Designing a nanobody against bacterial small ribosomal subunit protein bS18

Target sequence: MAKKQRQKRRRDKRSGAGPTKRKPCPFCRDKIDTVDYRDAEGLRRFLSDKGKIRSSRVTGCCRRHQSQLARAIKRARELALLPYVIEK

Starting nanobody, numbered sequentially like the target: QVQLQESGGGLVQAGSSLRLACAATGSISKISAMGWYRQAPGKQRGMVAIITKKDIIDYADSVKGRFTISRDNAKNTVYLQMNSLKPEDTATYYCHARQQYYYSGRWQTYGYWGQGTQVTVSS

Predicted complex (target, then binder):
């Protein structure tokens, strides 16, 4: 007897366990379409103590917003709104 | 601590000019940038103009060509010359200063705000 039906039930259990652990992107949660480089206070939380941009695993940002975040922080650094990285 | 004192707001007719000033006092040696933000009723506070201590300048698109930011280092004062004022420029204008320095293994970053000055542009 083929276990095709039981495989689908096990796949349903497995797929129900997988994607439900994703955390929402903070920008998507707040319905922010575009990351604003001019909001230095809001962006500072995405930098480490030495000024590195925190990874998307830490920030929870989706791919689109993480890319926007990196560009916004780079521009804000040019405007002296956020710090550059300190290596030592 | 940095204290910011704004002046120069008022009620004017469209097409008029105003000049805002913001004098900084206190621990000003570590100020990396100063600028102007504005907030109209029902809107979020948005950047108008920024000038860095290295004289890098940025403007909001809505004010380019009409507003000019400048600095007098001797007075530790930043100015915003606002020409060709429009009713949509009506807002409370806030002076902002960024202070950044590296200390004890981390960046110390602070933002300071003035109390705001009202600019009202009537038709």
């Amino acid at each position: 007897m083929a276990k095709k039906q039981r495989q689908k039930r096990r796949r349903d259990k497995r797929s129900g366990a997988g994607p439900t652990k994703r955390k929402p992107c903070p920008f998507c949660r707040d319905k922010i379409d575009t990351v604003d480089y001019r909001d230095a206070e809001g962006l500072r939380r995405f930098l480490s103590d030495k000024g590195k941009i925190r990874s998307s695993r830490v920030t929870g940002c989706c791919r689109r917003h993480q890319s926007q975040l990196a560009r916004a922080i780079k521009r804000a650094r040019e405007l002296a709104l956020l710090p550059y990285v300190i290596e030592k | 601590q940095v204290q910011l004192q704004e002046s120069g707001g008022g009620l004017v007719q469209a097409g008029s000019s105003l000049r805002l000033a913001c004098a900084a006092t206190g621990s000003i040696s570590k100020i990396s940038a100063m600028g102007w933000y504005r907030q109209a009723p029902g809107k979020q506070r948005g950047m108008v103009a920024i000038i860095t201590k290295k004289d890098i300048i940025d403007y909001a698109d809505s004010v380019k060509g009409r507003f000019t930011i400048s600095r007098d280092n001797a007075k530790n004062t930043v100015y915003l010359q606002m020409n060709s004022l429009k009713p949509e420029d009506t807002a409370t204008y806030y002076c902002h200063a960024r202070q950044q320095y590296y200390y004890s293994g981390r960046w110390q970053t602070y933002g300071y705000w003035g109390q705001g000055t009202q600019v009202t542009v009537s038709s």

All structures and outcomes here are computed predictions, not laboratory measurements.

Q: What happens to predicted affinity when I56→V is introduced into the binder?

A: Predicted affinity holds steady. In CDR2, I56 only grazes target E78 and L79, and the smaller valine grazes these and R75. The missing methyl group seems to matter little, and the starting sequence remains the working design.

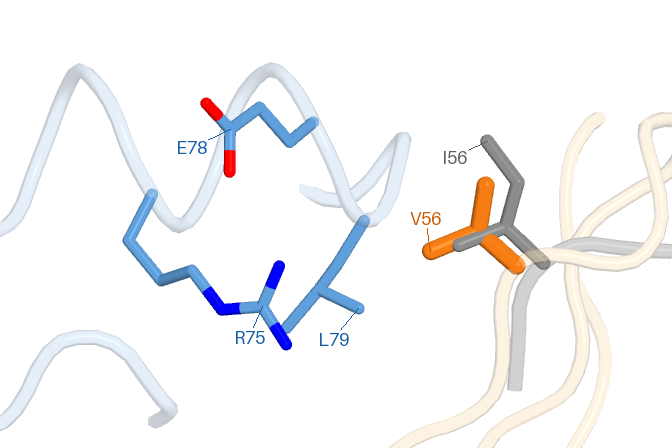
I56→V beside target R75, E78 and L79, with the old side chain gray, the new one orange and target residues blue. In every panel, a dashed line is a polar contact in that particular model; the discussion ignores those that don't recur across predictions.

Q: Will S32→N/Y102→N let the binder engage the target more strongly in the model?

A: No, about as strongly, so neither is kept. CDR1 position 32 loses its hydrogen bond to the backbone of target A80, and CDR3 position 102 leaves target I86. Binder R106 and W107 also lose contacts at target D49 and K50. A new bond from binder R98 to A80 may partly compensate.

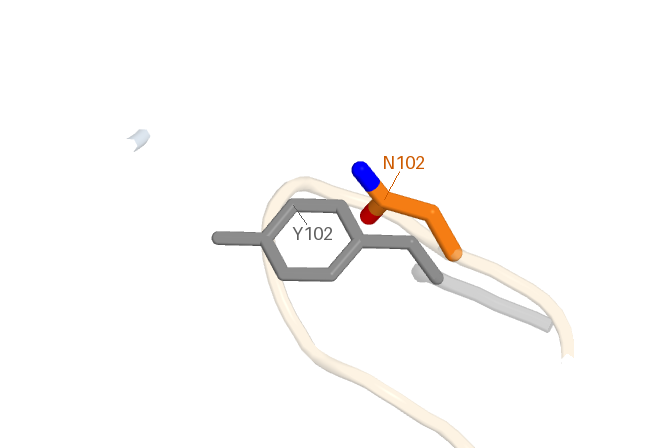
Y102→N, with the old binder superposed on the new pose and no target residue near enough to draw.

Q: Relative to the working design, would A33→Y/G105→I be expected to raise or lower binding?

A: Lower it, most likely by a lot. A33 in CDR1 lies against target L79 and A80, and G105 in CDR3 brushes target D49 and K50. The variant cannot be placed reliably. Either bulky replacement might crowd the interface.

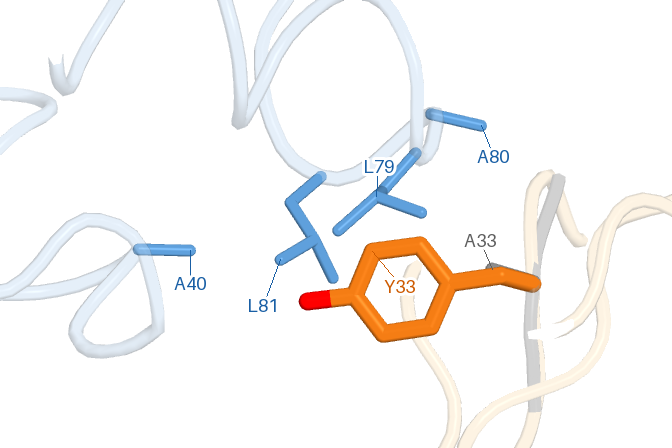
A33→Y overlaid on the earlier pose, near target A40, L79, A80 and L81.

Q: How does predicted affinity respond to T109→G?

A: Predicted affinity falls. T109 in CDR3 rests against target P83, and with glycine the model finds no convincing complex. Removing the side chain plausibly costs that contact and makes the loop floppier.

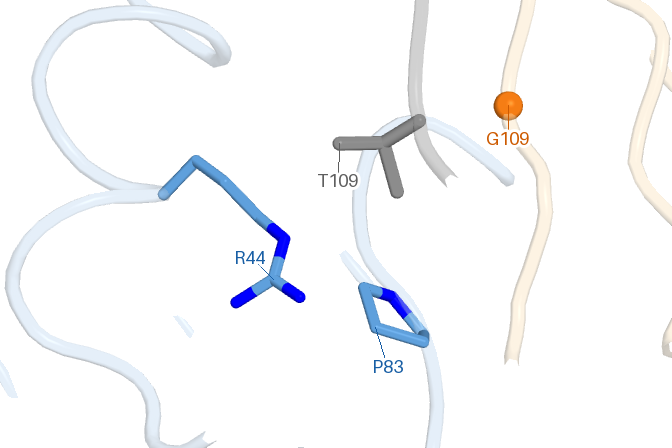
T109→G near target R44 and P83.

Q: Is Q100→V predicted to make the binder hold on more tightly?

A: No, about as tightly in the model. Q100 in CDR3 hydrogen-bonds to the backbone of target A80 and lies against L82 and P83. Valine cannot make that bond, but fits against A80 and P83. Binder Y102 gains contacts with target P83 and Y84, while R106 and W107 lose some at target D49. The exchange seems even, and Q100 stays.

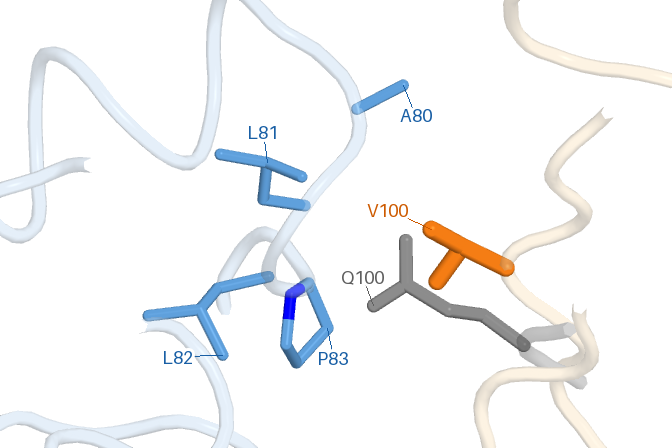
Q100→V beside target A80, L81, L82 and P83.

Q: Would I56→V/Q100→H be expected to raise or lower binding?

A: Raise it, most likely, and this variant becomes the working design. Since I56→V alone was neutral, histidine is the likelier cause. Its ring keeps glutamine's bond to target A80 and its packing against L82 and P83, perhaps more rigidly. The backbone of binder W107 gains a bond to target R44, but binder R98 loses one to target L81 and T109 leaves target P83, so the contacts only partly explain the result.

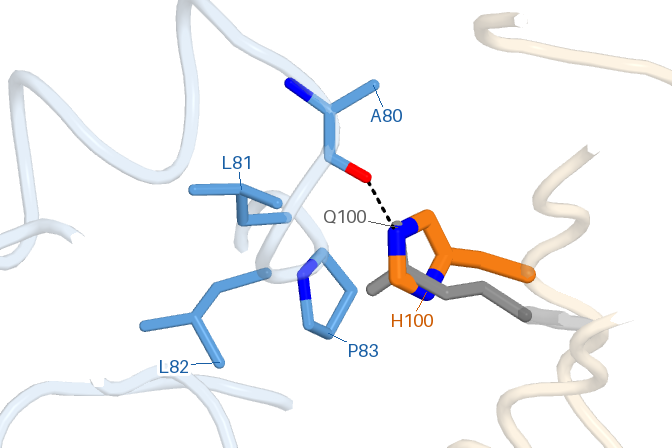
Q100→H beside target A80, L81, L82 and P83.

Q: What does W107→Y do to predicted affinity?

A: Predicted affinity falls. This CDR3 tryptophan spans target K50, P83 and I86 and hydrogen-bonds to the backbones of D49, K50 and Y84. Tyrosine keeps P83, I86 and the bond to R44 but loses the rest. Its smaller ring apparently cannot bridge the two target loops.

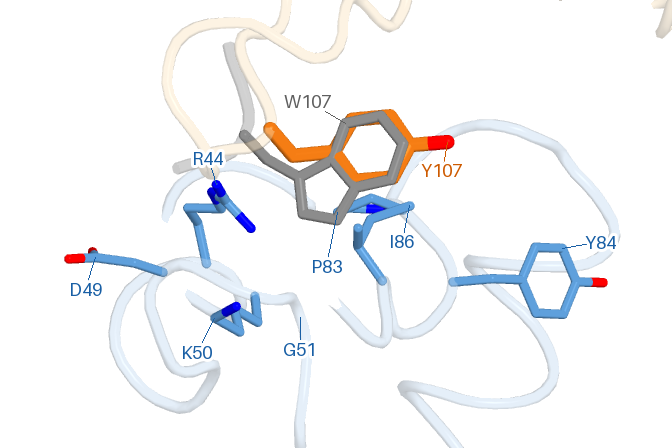
W107→Y among target R44, D49, K50, P83, Y84 and I86.

Q: Will I50→L/H100→D/R106→N give stronger modelled binding?

A: No, the prediction is far weaker, with no dependable pose. I50 in CDR2 had packed against target L81, H100 against target L82 and P83, and R106 against target D49. Aspartate may suit that nonpolar patch poorly, and asparagine removes a positive charge beside D49, but the three effects cannot be separated.

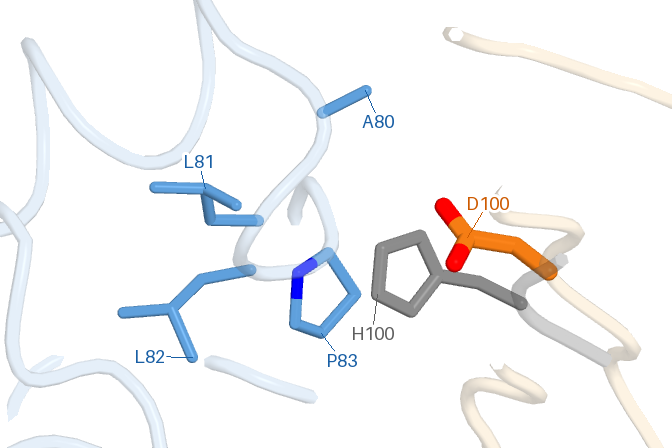
H100→D beside target A80, L81, L82 and P83.

Q: Should R98→Y be expected to raise or lower binding?

A: Lower it sharply, most likely. R98 in CDR3 lies against target L81, and the variant has no trustworthy pose. A rigid ring may fit badly where arginine's flexible chain can both pack and offer hydrogen bonds.

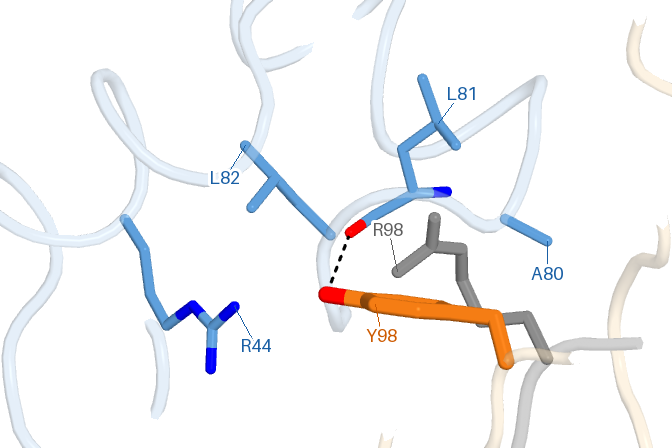
R98→Y near target R44, A80, L81 and L82.

Q: What happens to predicted affinity with D58→K/Y102→W/T109→G?

A: Predicted affinity falls steeply, and the model cannot settle on a pose. D58 in CDR2 forms salt bridges with target R38 and R75, which lysine would probably repel. However, Y102 also packs against target K50 and I86, and T109, now bonded to target R44, already fared worse as glycine. No single mutation can take the blame.

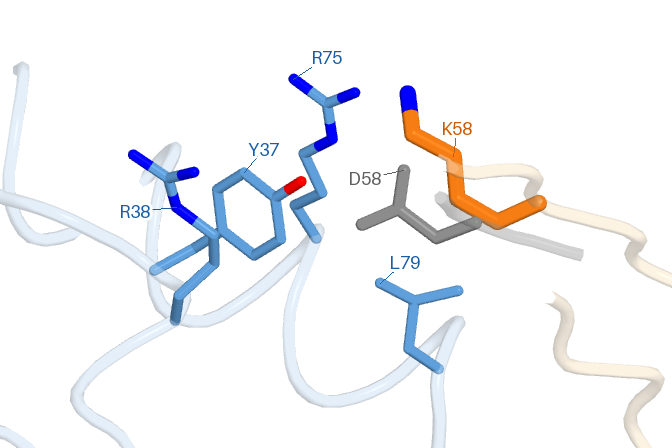
D58→K among target Y37, R38, R75 and L79.

Q: Will D58→F let the binder engage the target more strongly in the model?

A: No, far less strongly, and no reliable complex is predicted. Besides its two salt bridges, D58 hydrogen-bonds to target Y37 and touches L79. Phenylalanine can supply neither the charge nor the hydrogen bond, suggesting that this pocket between arginines favors an acid.

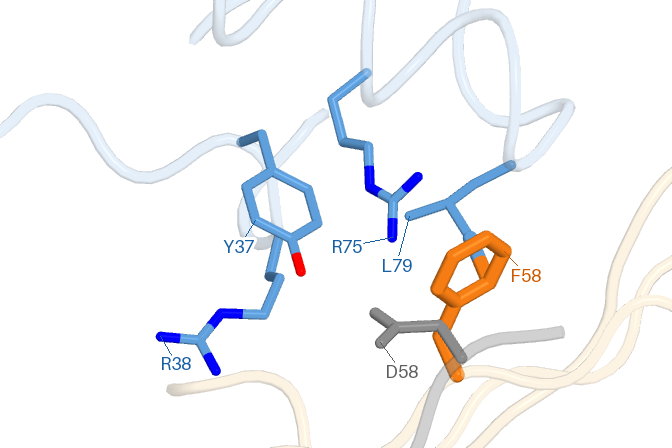
D58→F among target Y37, R38, R75 and L79.

Q: Would S32→D/M34→V/Q108→R be expected to raise or lower binding?

A: Raise it, most likely, and all three join the working design. Position 32 skims target A80 before and after, position 34 in CDR1 has no lasting target contact, and position 108 in CDR3 gives up a faint touch on target R44. The contacts do not explain the gain or single out a mutation.

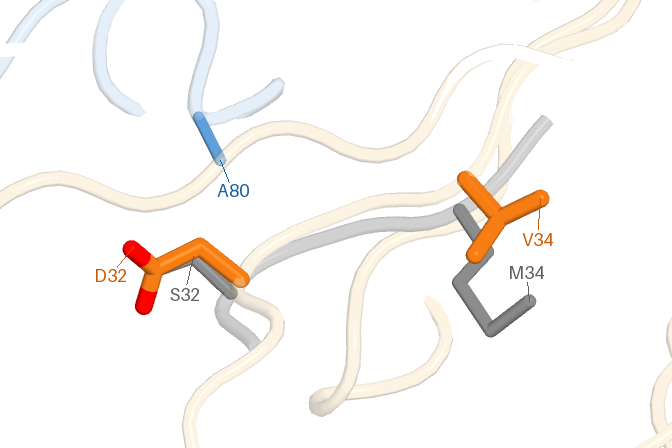
S32→D and M34→V, with target A80.

Q: How does predicted affinity change with A33→Y/T52→H?

A: Predicted affinity drops heavily, leaving no credible pose. A33 and CDR2's T52 both border target L79, where rings may be too large. Both variants containing A33→Y have fared much worse, though neither tests it alone.

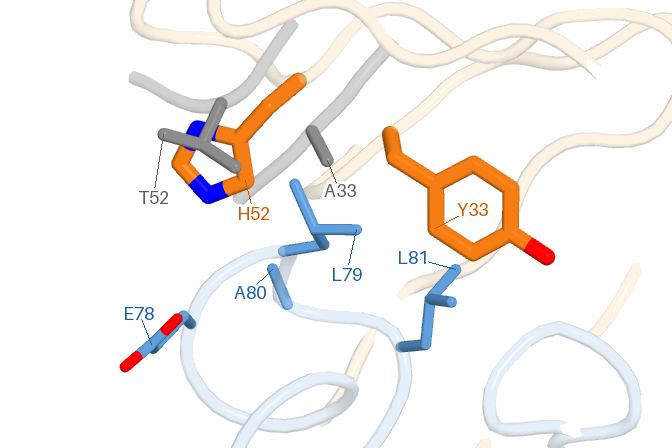
A33→Y and T52→H near target E78, L79, A80 and L81.

Q: Is V56→R/R98→Y/Y102→D predicted to strengthen binding?

A: No, the model has it much weaker. R56 gains a salt bridge to target E78, Y98 still lies against target L81, and D102 keeps target I86 but loses K50. R98→Y was very unfavorable alone and may account for much of this, although the contacts do not show why.

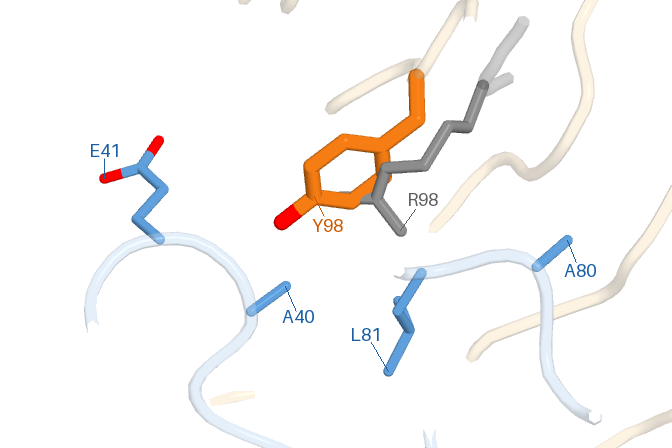
R98→Y near target A40, E41, A80 and L81.

Q: Would V56→R/H100→W/W107→N be expected to raise or lower binding?

A: Lower it greatly, most likely. R56 merely grazes target E78. W100 keeps the bond to target A80 and spreads onto R44 and L81, while binder R98 loses L81. N107 still touches target P83 and I86 but loses its hold on D49, K50 and Y84. That loss resembles W107→Y and probably contributes.

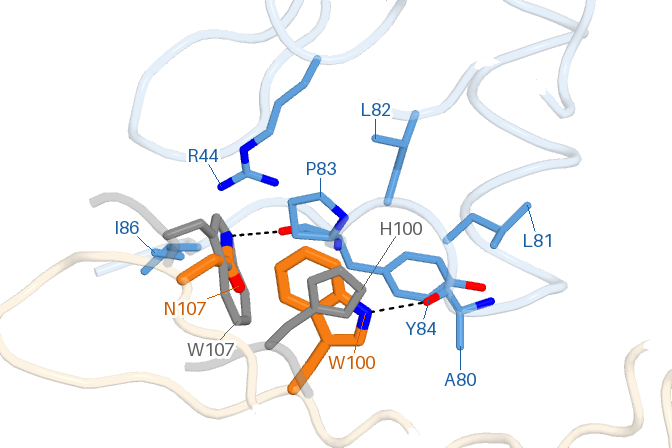
H100→W and W107→N near target R44, A80, L82, P83, Y84 and I86.

Q: What happens to predicted affinity when H100→F/W107→L is introduced?

A: Predicted affinity falls a long way. F100 covers target A80, L82 and P83 but cannot hydrogen-bond through its ring. L107 retains only target P83 and I86, and binder Y102 and R106 let go of target K50 and D49. Nonpolar packing alone seems a poor substitute here, though either mutation could dominate.

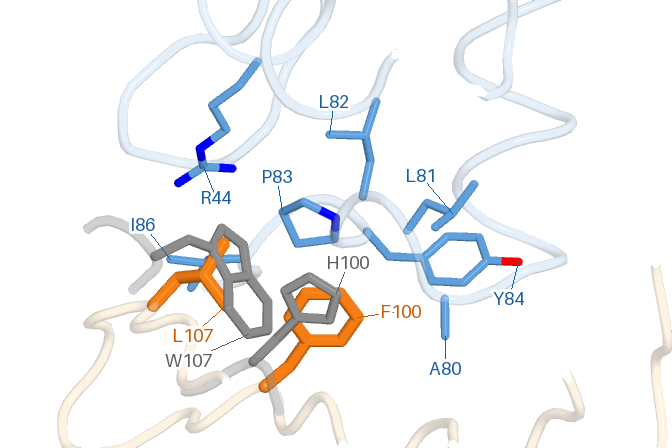
H100→F and W107→L near target R44, A80, L82, P83, Y84 and I86.

Q: Will G111→Q let the binder engage the target more strongly in the model?

A: Yes, more strongly in the prediction, and it is kept. G111 in CDR3 has no stable target contact, whereas glutamine's amide reaches out to hydrogen-bond with target E41. Binder R98 also regains its bond to the backbone of target L81. Both bonds plausibly help.

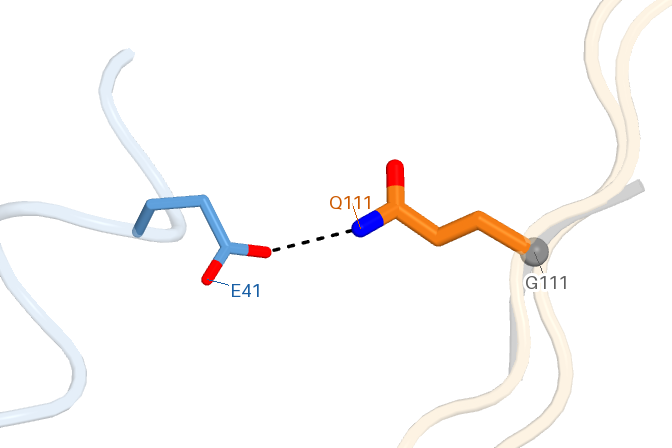
G111→Q beside target E41.

The best design carries S32→D/M34→V/I56→V/Q100→H/Q108→R/G111→Q. It is predicted to bind far better than the starting nanobody, with moderate confidence in the modelled interface.

Final sequence: QVQLQESGGGLVQAGSSLRLACAATGSISKIDAVGWYRQAPGKQRGMVAIITKKDVIDYADSVKGRFTISRDNAKNTVYLQMNSLKPEDTATYYCHARQHYYYSGRWRTYQYWGQGTQVTVSS

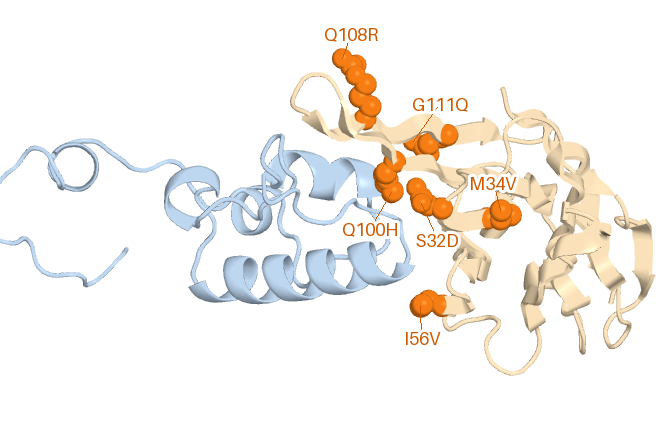
The final complex, with the target pale blue, the binder pale orange and the changed side chains as orange spheres.

For this target, the predictions favor a binder that covers the largely nonpolar stretch from L79 to I86 while hydrogen-bonding to its exposed backbone. Binder I50, T52, R98 and H100 line this stretch, with arginine preferred to tyrosine at 98 and a polar ring favored at 100. Tryptophan at 107 links it to the target's D49 and K50 loop. Around it, the predictions favor an acid at binder 58 between target R38 and R75, threonine at 109 near target R44, and a hydrogen-bond donor at 111 for target E41.

They disfavor smaller residues at binder 107, glycine at 109, tyrosine at 98 and removal of the charge at 58. Bulk at 33 is also suspect, though it was tried only alongside other mutations.